The target here was a PqqD family protein from an Actinomycetes bacterium. PqqD proteins are best known as small peptide-binding partners in the making of the redox cofactor PQQ. The binder was a minibinder of three helices, and the edits described below were tried on it one after another, each on the best design so far, called the baseline. Every structure and every outcome here was computed, not measured: a structure prediction model scored each interface, and whether any of these designs really binds is unknown.

Target sequence: MEYRLRQSDLSIERLDGEIIAIDFLSGKYGSFIGPSADVLWLVQLGVPRKNWVKLLEDSFVSLPGSEELESDVDAFLQSMADLGIIEPAGELDGMVDSLPADYVRGIWTPPVYAIEDDLVDLLVIDPIHDTSDDGWPQAAPQ

Starting binder sequence: SRRAEIRRLFRRAARLVIRSRNPELQERAMAMFQRARAVFAAGPSEESEEEEEELYEEFEEFIEELEDYLEELEAQ

This is the structural model for those sequences.
Amino acid sequence: MEYRLRQSDLSIERLDGEIIAIDFLSGKYGSFIGPSADVLWLVQLGVPRKNWVKLLEDSFVSLPGSEELESDVDAFLQSMADLGIIEPAGELDGMVDSLPADYVRGIWTPPVYAIEDDLVDLLVIDPIHDTSDDGWPQAAPQ
Amino acid sequence: SRRAEIRRLFRRAARLVIRSRNPELQERAMAMFQRARAVFAAGPSEESEEEEEELYEEFEEFIEELEDYLEELEAQ
């Protein structure tokens, strides 16, 4: 399935590999780094899903096999859709011609959220907390 | 470079503008955030340093405005 960013009341901005997301509708905000940031960046650029593997291979080492990679990415995208940050899209034609000049390859891990401690209440899915009674999403075991 | 400092101010402005619940301030913030993305996308360079300094000053001024606005609301 193809996705796009929600078109209103949302600011999603990539700054040196960090994506800072601000949802003015829900009043939540947070940041993404590493694999989650790069996946969201591909969504923001409108790159068709069929072209993601090549770009992720350029961004990361230790990619899993194609079935596991697609499963991990789909689970993350479903989480973003559940938060209301992304929505289904039709055909996409976005392209990335080259990586940024200051790009440094990272180590792939399944995309999840990271809580940034210094400034914000993040868009929080905390993988080590169970908050089922409060209506917050529960993290899956890793 | 001012890039790390601008990211810190960006996050602070985001928190304050959400707390403001003021649509005009939020619209201004969205425009400023989009400009920050464009400046960062050009990459660090001698050409971008002037834009980064201008952006840093814009964030500082906006944060001061947000803090003043929130202080005024709390005093009511």

In the starting model, the binder laid its first two helices against a face of the target built largely from strands, while the third helix made no contact with it. The target offered a greasy strip, Leu15, Ile20, Ile22 and Phe24, bordered by the acidic residues Glu13, Asp16 and Glu18. The binder answered in kind. On helix 1, Phe10, Ala14, Val17 and Ile18 lay along the strip, while Arg3, Arg7 and Arg11 formed salt bridges with the acids around it. On helix 2, Gln26, Met30 and Phe33 covered Phe24 and Ile22, Arg37 paired with Glu13, and Phe40 rested on Leu15 and Asp16.

Trial 1 combined Ile18→Leu + Gln26→Ile. Carrying both edits, the binder was predicted to bind better than the baseline, and they were carried forward. Ile18, on helix 1, had touched the target's Ile22, Phe24, Gly27 and Tyr29; Leu18 kept all but Tyr29. On helix 2, residue 26 met Phe24 before and after, but the side chain doing so was now nonpolar. A greasy residue probably suits Phe24 better than a polar amide, though the edits came together and neither can be credited alone.

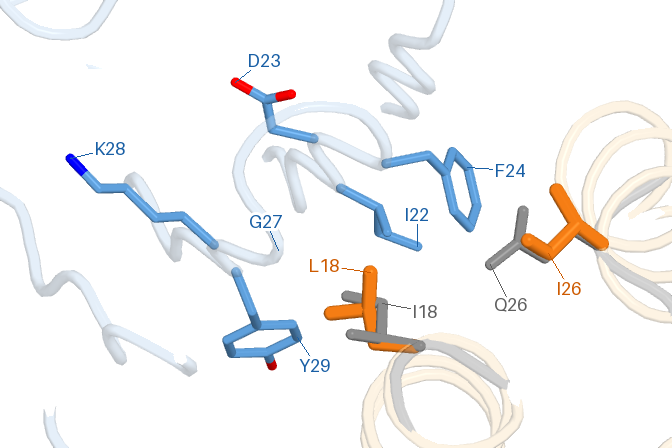
Binder residues 18 and 26, old side chains in gray and the new Leu18 and Ile26 in orange, beside target residues in blue that include Ile22, Phe24 and Tyr29. Here and below, any dashes link polar atoms that lie close in one sampled model; a bond that most other predictions lack is treated as absent in the text.

Trial 2 combined Phe10→Trp + Gln34→Arg. The target was predicted to associate far less readily with this variant than with the baseline, which stayed as it was. In the baseline, Phe10 on helix 1 sat among the target's Glu13, Leu15, Ile20 and Ile22, and Gln34 on helix 2 grazed Glu13. The model could not settle on a placement for the variant, so its new contacts cannot be read. Tryptophan's bulk may have been too much for the space Phe10 filled, but the arginine cannot be ruled out.

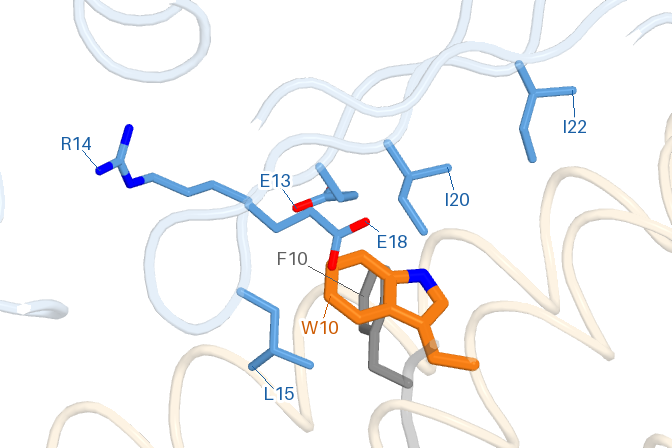
Phe10→Trp on the binder, with target residues including Glu13, Leu15, Ile20 and Ile22.

Trial 3 tested Arg15→Met. Here is what the edit did to this binder: by prediction, it left affinity about the same, and the baseline was kept. Arg15, on helix 1, had formed a salt bridge with the target's Glu116. Met15 gave that up and lay against Tyr29 instead, while the binder's Arg11 gained contact with Ile20 and Leu18 with Tyr29. The new nonpolar contacts may have made up for the lost charge pair.

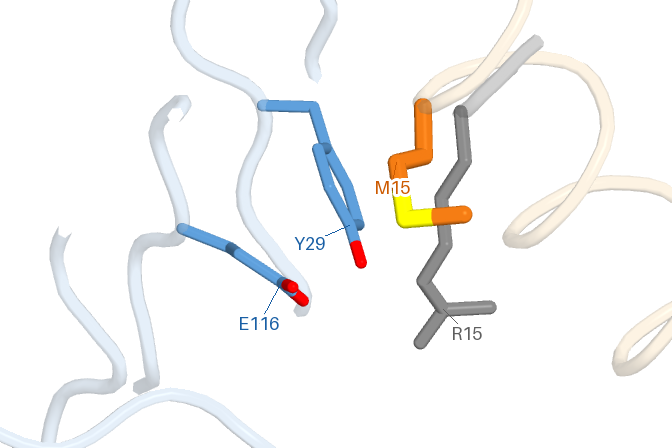
Arg15→Met on the binder, with target residues Tyr29 and Glu116.

Trial 4 combined Arg19→Glu + Ala75→Leu. Carrying these edits, the binder was predicted to bind far worse than the baseline, which was retained. Neither Arg19, at the far end of helix 1, nor Ala75, in helix 3, had held a lasting contact with the target, and the variant had no reliable placement to examine. The contacts do not explain this loss, nor do they show which edit caused it.

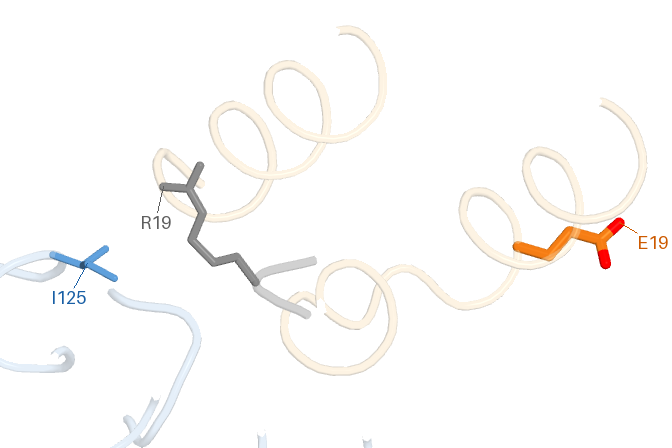
Arg19→Glu on the binder, with target residue Ile125.

Trial 5 returned to helix 1 with Phe10→Glu alone. The target was predicted to associate far less readily with this variant than with the baseline, which did not change. Phe10 had been in contact with Leu15, Ile20 and Ile22, and with the acidic Glu13. The model found no dependable pose for the variant. Glutamate probably failed here on two counts, putting a charge among greasy residues and a negative one near Glu13.

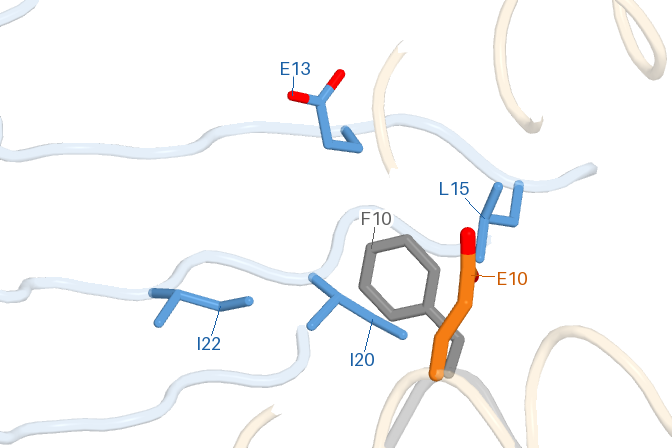
Phe10→Glu on the binder, with target residues Glu13, Leu15, Ile20 and Ile22.

Trial 6 tested Phe10→Val. Here is what the edit did to this binder: by prediction, it kept affinity about where it was, and the baseline stood. The binder shifted on the target, Val10 had no lasting contact of its own, and the salt bridge between Arg15 and the target's Glu116 was lost. Valine is smaller than phenylalanine but still nonpolar, which may be why the binder could resettle. The listed contacts do not show what compensated for the losses.

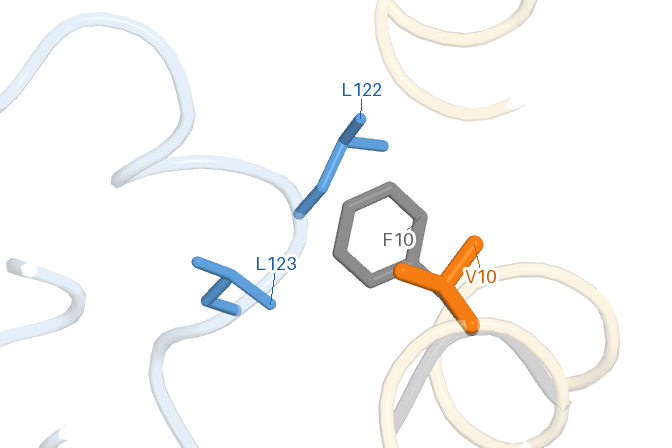
Phe10→Val on the binder, with target residues Leu122 and Leu123.

Trial 7 tested Phe40→Lys, on helix 2. Carrying it, the binder was predicted to bind far worse than the baseline, which remained in place. Phe40 had rested on the target's Leu15 and Asp16, and no trustworthy pose emerged with lysine there. A positive charge might have been expected to please Asp16, but it is a poor match for Leu15, and the loss of the aromatic ring probably mattered more.

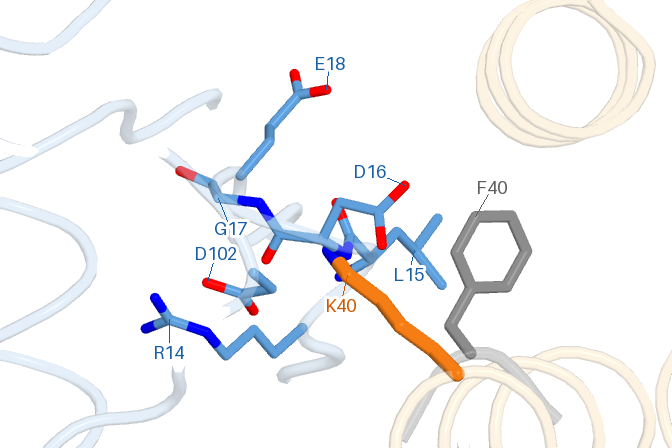
Phe40→Lys on the binder, with target residues including Leu15, Asp16 and Glu18.

Trial 8 combined Phe10→Glu + Gln76→His. The target was predicted to associate far less readily with this variant than with the baseline, which was left alone. Gln76, at the binder's very end, had made no lasting contact with the target, and again the model offered no clear placement. Because Phe10→Glu had fared just as badly alone, it was probably enough to account for the result, and the histidine's effect stayed hidden.

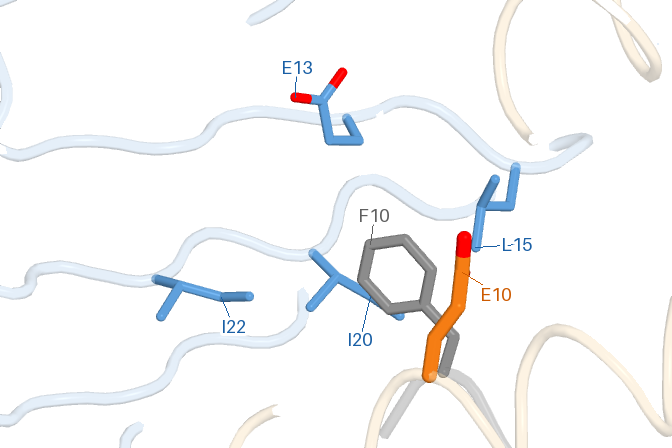
Phe10→Glu on the binder, from the variant that also carried Gln76→His, with target residues Glu13, Leu15, Ile20 and Ile22.

Trial 9 combined Arg3→Trp + Ala75→Gln. Here is what the edits did to this binder: by prediction, they lowered affinity sharply, and the baseline held. Arg3, near the start of helix 1, had formed a salt bridge with the target's Asp16, while Ala75 had touched nothing on the target. The variant's pose was too uncertain to read. Tryptophan carries no charge and could not have replaced that salt bridge, a likely part of the loss, though Ala75→Gln was not tested separately.

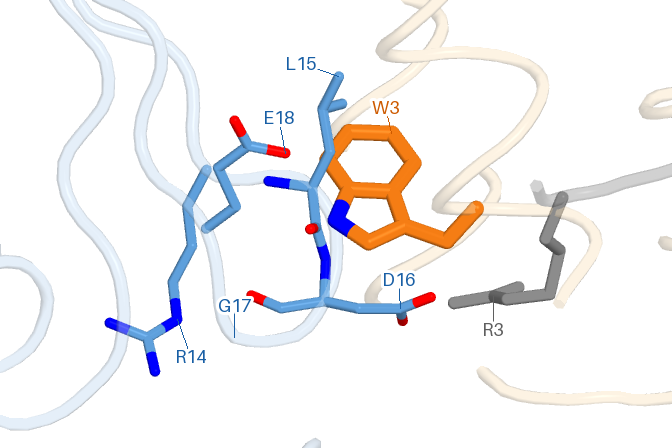
Arg3→Trp on the binder, with target residues including Leu15, Asp16 and Glu18.

Trial 10 combined Arg11→Gln + Val17→Gln, both on helix 1. Carrying these edits, the binder was predicted to bind far worse than the baseline, which was kept. Arg11 had paired with the target's Glu18 and lain against Tyr29, and Val17 had covered Phe24. The model gave no firm pose for the variant. Glutamine has no charge to offer Glu18 and is a polar partner for Phe24, so either edit could have done harm.

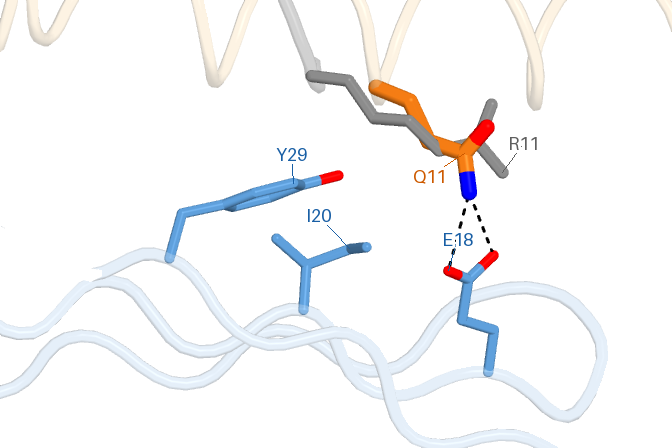
Arg11→Gln on the binder, with target residues Glu18, Ile20 and Tyr29.

Trial 11 tested Arg11→His. The target was predicted to associate more readily with this variant than with the baseline, so His11 was carried forward. The salt bridge to Glu18 gave way to hydrogen bonds with Glu18 and Tyr29, and the side chain now lay against both Ile20 and Tyr29. Histidine is at once polar and aromatic, which probably suits a spot where an acid, a greasy residue and an aromatic ring come together.

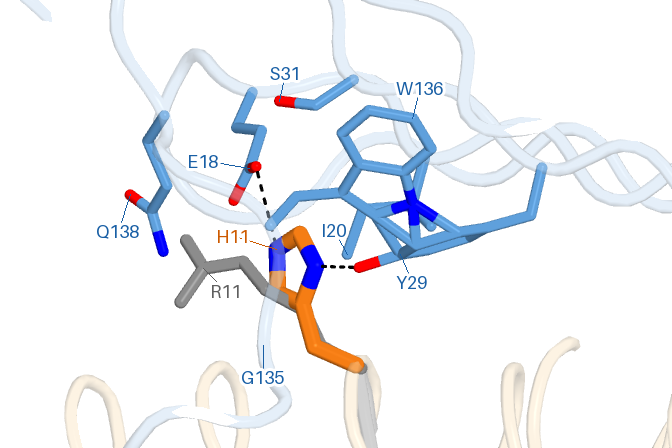
Arg11→His on the binder, with target residues including Glu18, Ile20 and Tyr29.

Trial 12 tested Arg21→Glu, in the loop after helix 1. Here is what the edit did to this binder: by prediction, it left affinity about the same, and the baseline was unchanged. Arg21 had only brushed the target's Leu119, and Glu21 made no lasting contact, while the binder's Arg15 gained a hydrogen bond to Tyr29. With so little at stake at position 21, even a reversed charge probably cost little.

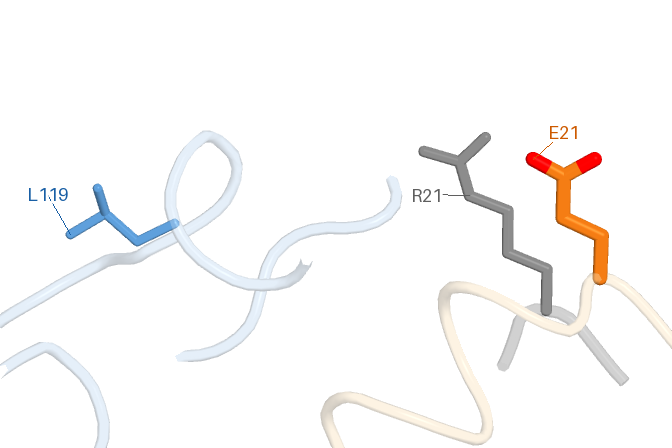
Arg21→Glu on the binder, with target residue Leu119.

Trial 13 tested Leu18→Tyr. Carrying it, the binder was predicted to bind far worse than the baseline, which stayed put. Leu18, on helix 1, was now in contact with the target's Ile22, Phe24, Gly27 and Tyr29, and the model could not place the tyrosine variant with any assurance. Tyrosine is larger and carries a polar hydroxyl, and either trait may have been unwelcome in so enclosed a set of neighbors.

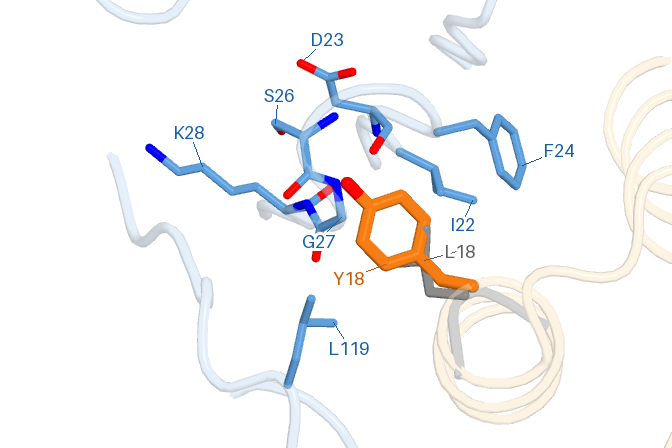
Leu18→Tyr on the binder, with target residues including Ile22, Phe24, Gly27 and Leu119.

Trial 14 tested Leu70→Tyr, on helix 3. The target was predicted to associate less readily with this variant than with the baseline, which was retained. Neither the old side chain nor the new one held a lasting contact with the target, and the binder's Phe33 even gained contact with Glu13. The contacts do not explain the loss; its cause may lie within the binder itself.

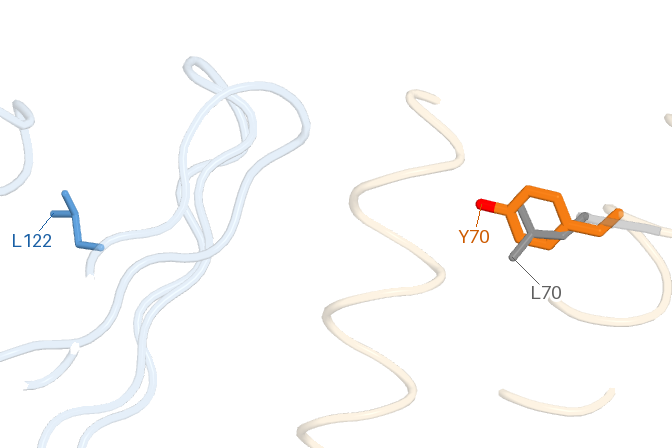
Leu70→Tyr on the binder, with target residue Leu122.

Trial 15 combined Arg21→Ala + Arg37→Phe. Here is what the edits did to this binder: by prediction, they lowered affinity sharply, and the baseline did not move. Arg37, on helix 2, had both lain against the target's Glu13 and formed a salt bridge with it, whereas Arg21 had only brushed Leu119. The variant's pose could not be trusted. Phenylalanine cannot pair with an acid, so the change at 37 is the likelier cause, especially as position 21 had tolerated glutamate, but the edits were not separated.

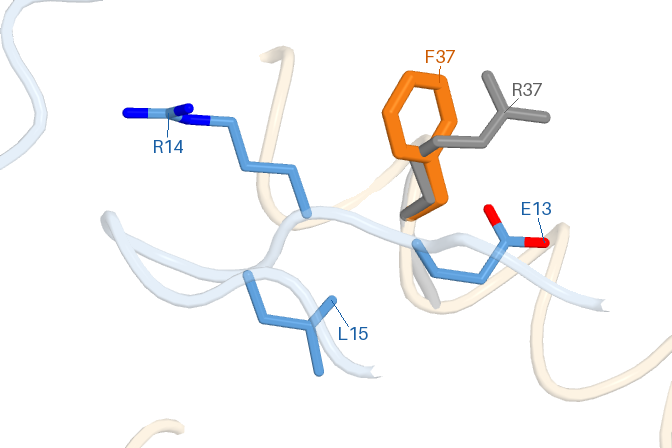
Arg37→Phe on the binder, with target residues Glu13, Arg14 and Leu15.

Trial 16 combined His11→Leu + Leu18→Tyr. Carrying these edits, the binder was predicted to bind far worse than the baseline, which remained. Leucine could not have kept His11's hydrogen bonds to the target's Glu18 and Tyr29, but no reliable pose was available to show what replaced them. Leu18→Tyr had fared as badly alone and probably suffices as an explanation, so this trial said little about leucine at 11.

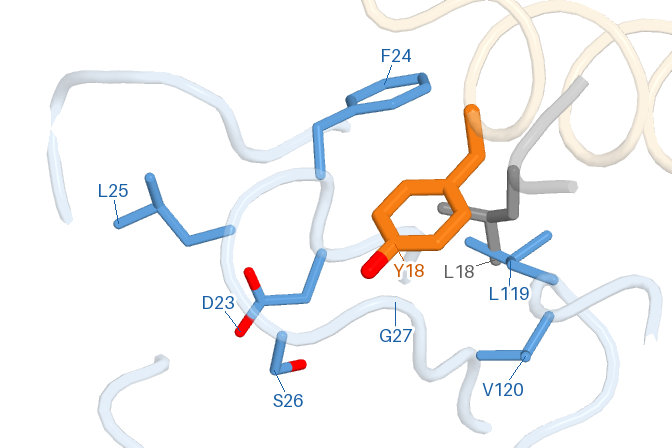
Leu18→Tyr on the binder, from the variant that also carried His11→Leu, with target residues including Phe24, Gly27 and Leu119.

Trial 17 tested Ala36→Met, on helix 2. The target was predicted to associate far less readily with this variant than with the baseline, which was kept. Ala36 had just reached Leu15; Met36 lay against both Glu13 and Leu15, and the binder's Arg7 gained a salt bridge with Asp16. In exchange, Arg3 lost its salt bridge with Asp16, His11 its hydrogen bond to Glu18, and Phe40 its contact with Asp16. The larger side chain probably disturbed its neighbors more than its own contacts repaid.

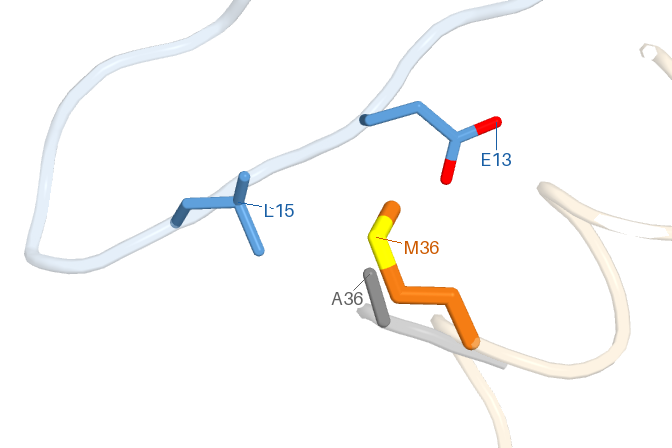
Ala36→Met on the binder, with target residues Glu13 and Leu15.

Trial 18 combined Leu18→Thr + Phe33→Trp. Here is what the edits did to this binder: by prediction, they lowered affinity sharply, and the baseline stood. Leu18 had its contacts with Ile22, Phe24, Gly27 and Tyr29, and Phe33, on helix 2, covered Ile22 as well. The variant could not be placed with confidence. Threonine is smaller and more polar than leucine, and tryptophan bulkier than phenylalanine; either may have upset the greasy contact, and the trial cannot say which.

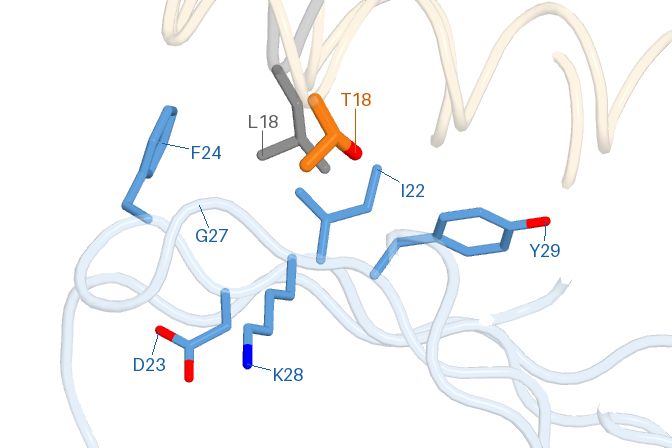
Leu18→Thr on the binder, with target residues including Ile22, Phe24, Gly27 and Tyr29.

The best design overall was therefore the one from trial 11, carrying Ile18→Leu + Gln26→Ile + Arg11→His. It was predicted to bind far better than the starting design, with a confidently modelled interface.

Final binder sequence: SRRAEIRRLFHRAARLVLRSRNPELIERAMAMFQRARAVFAAGPSEESEEEEEELYEEFEEFIEELEDYLEELEAQ

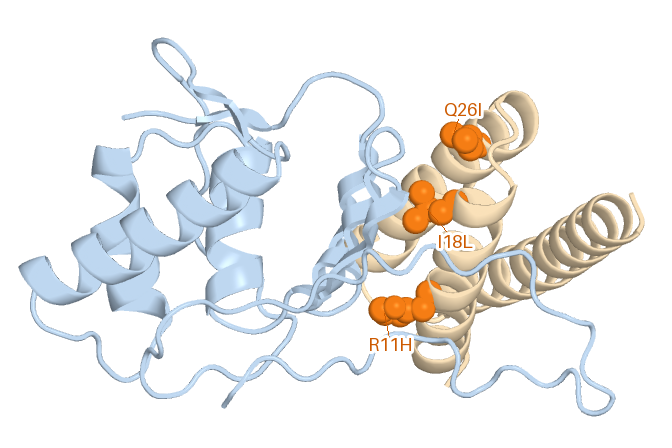
The whole final complex, target in pale blue and binder in pale orange, with the side chains that differ from the start shown as orange spheres.

What this target wanted, as far as the predictions go, was a greasy center with a polar, mostly positive rim. The center was carried by positions 10, 17, 18, 26, 30, 33 and 40, facing Leu15, Ile20, Ile22 and Phe24. The predictions favored leucine at 18, where tyrosine failed alone, and a nonpolar side chain at 26, though that gain arrived together with Leu18. Position 10 accepted phenylalanine or, with a shifted pose, valine, but not glutamate; tryptophan failed there only in company with another edit. Position 40 favored phenylalanine over lysine.

Around the rim, the predictions favored keeping arginine at 3 and 37, opposite Asp16 and Glu13, although each was replaced only alongside a second edit. Arg7, which faced Glu18 in the final design, was never tested. Position 11 did best with histidine, which could both hydrogen bond and lie against Tyr29. Positions 15 and 21 were more forgiving, accepting methionine and glutamate respectively at little predicted cost.

The predictions advised against putting charge into the greasy center, enlarging Ala36, or assuming that residues far from the target are free to change: Leu70→Tyr was predicted to weaken binding without touching the target at all. Nor was an added contact a gain in itself, since Met36 won some and still fared far worse.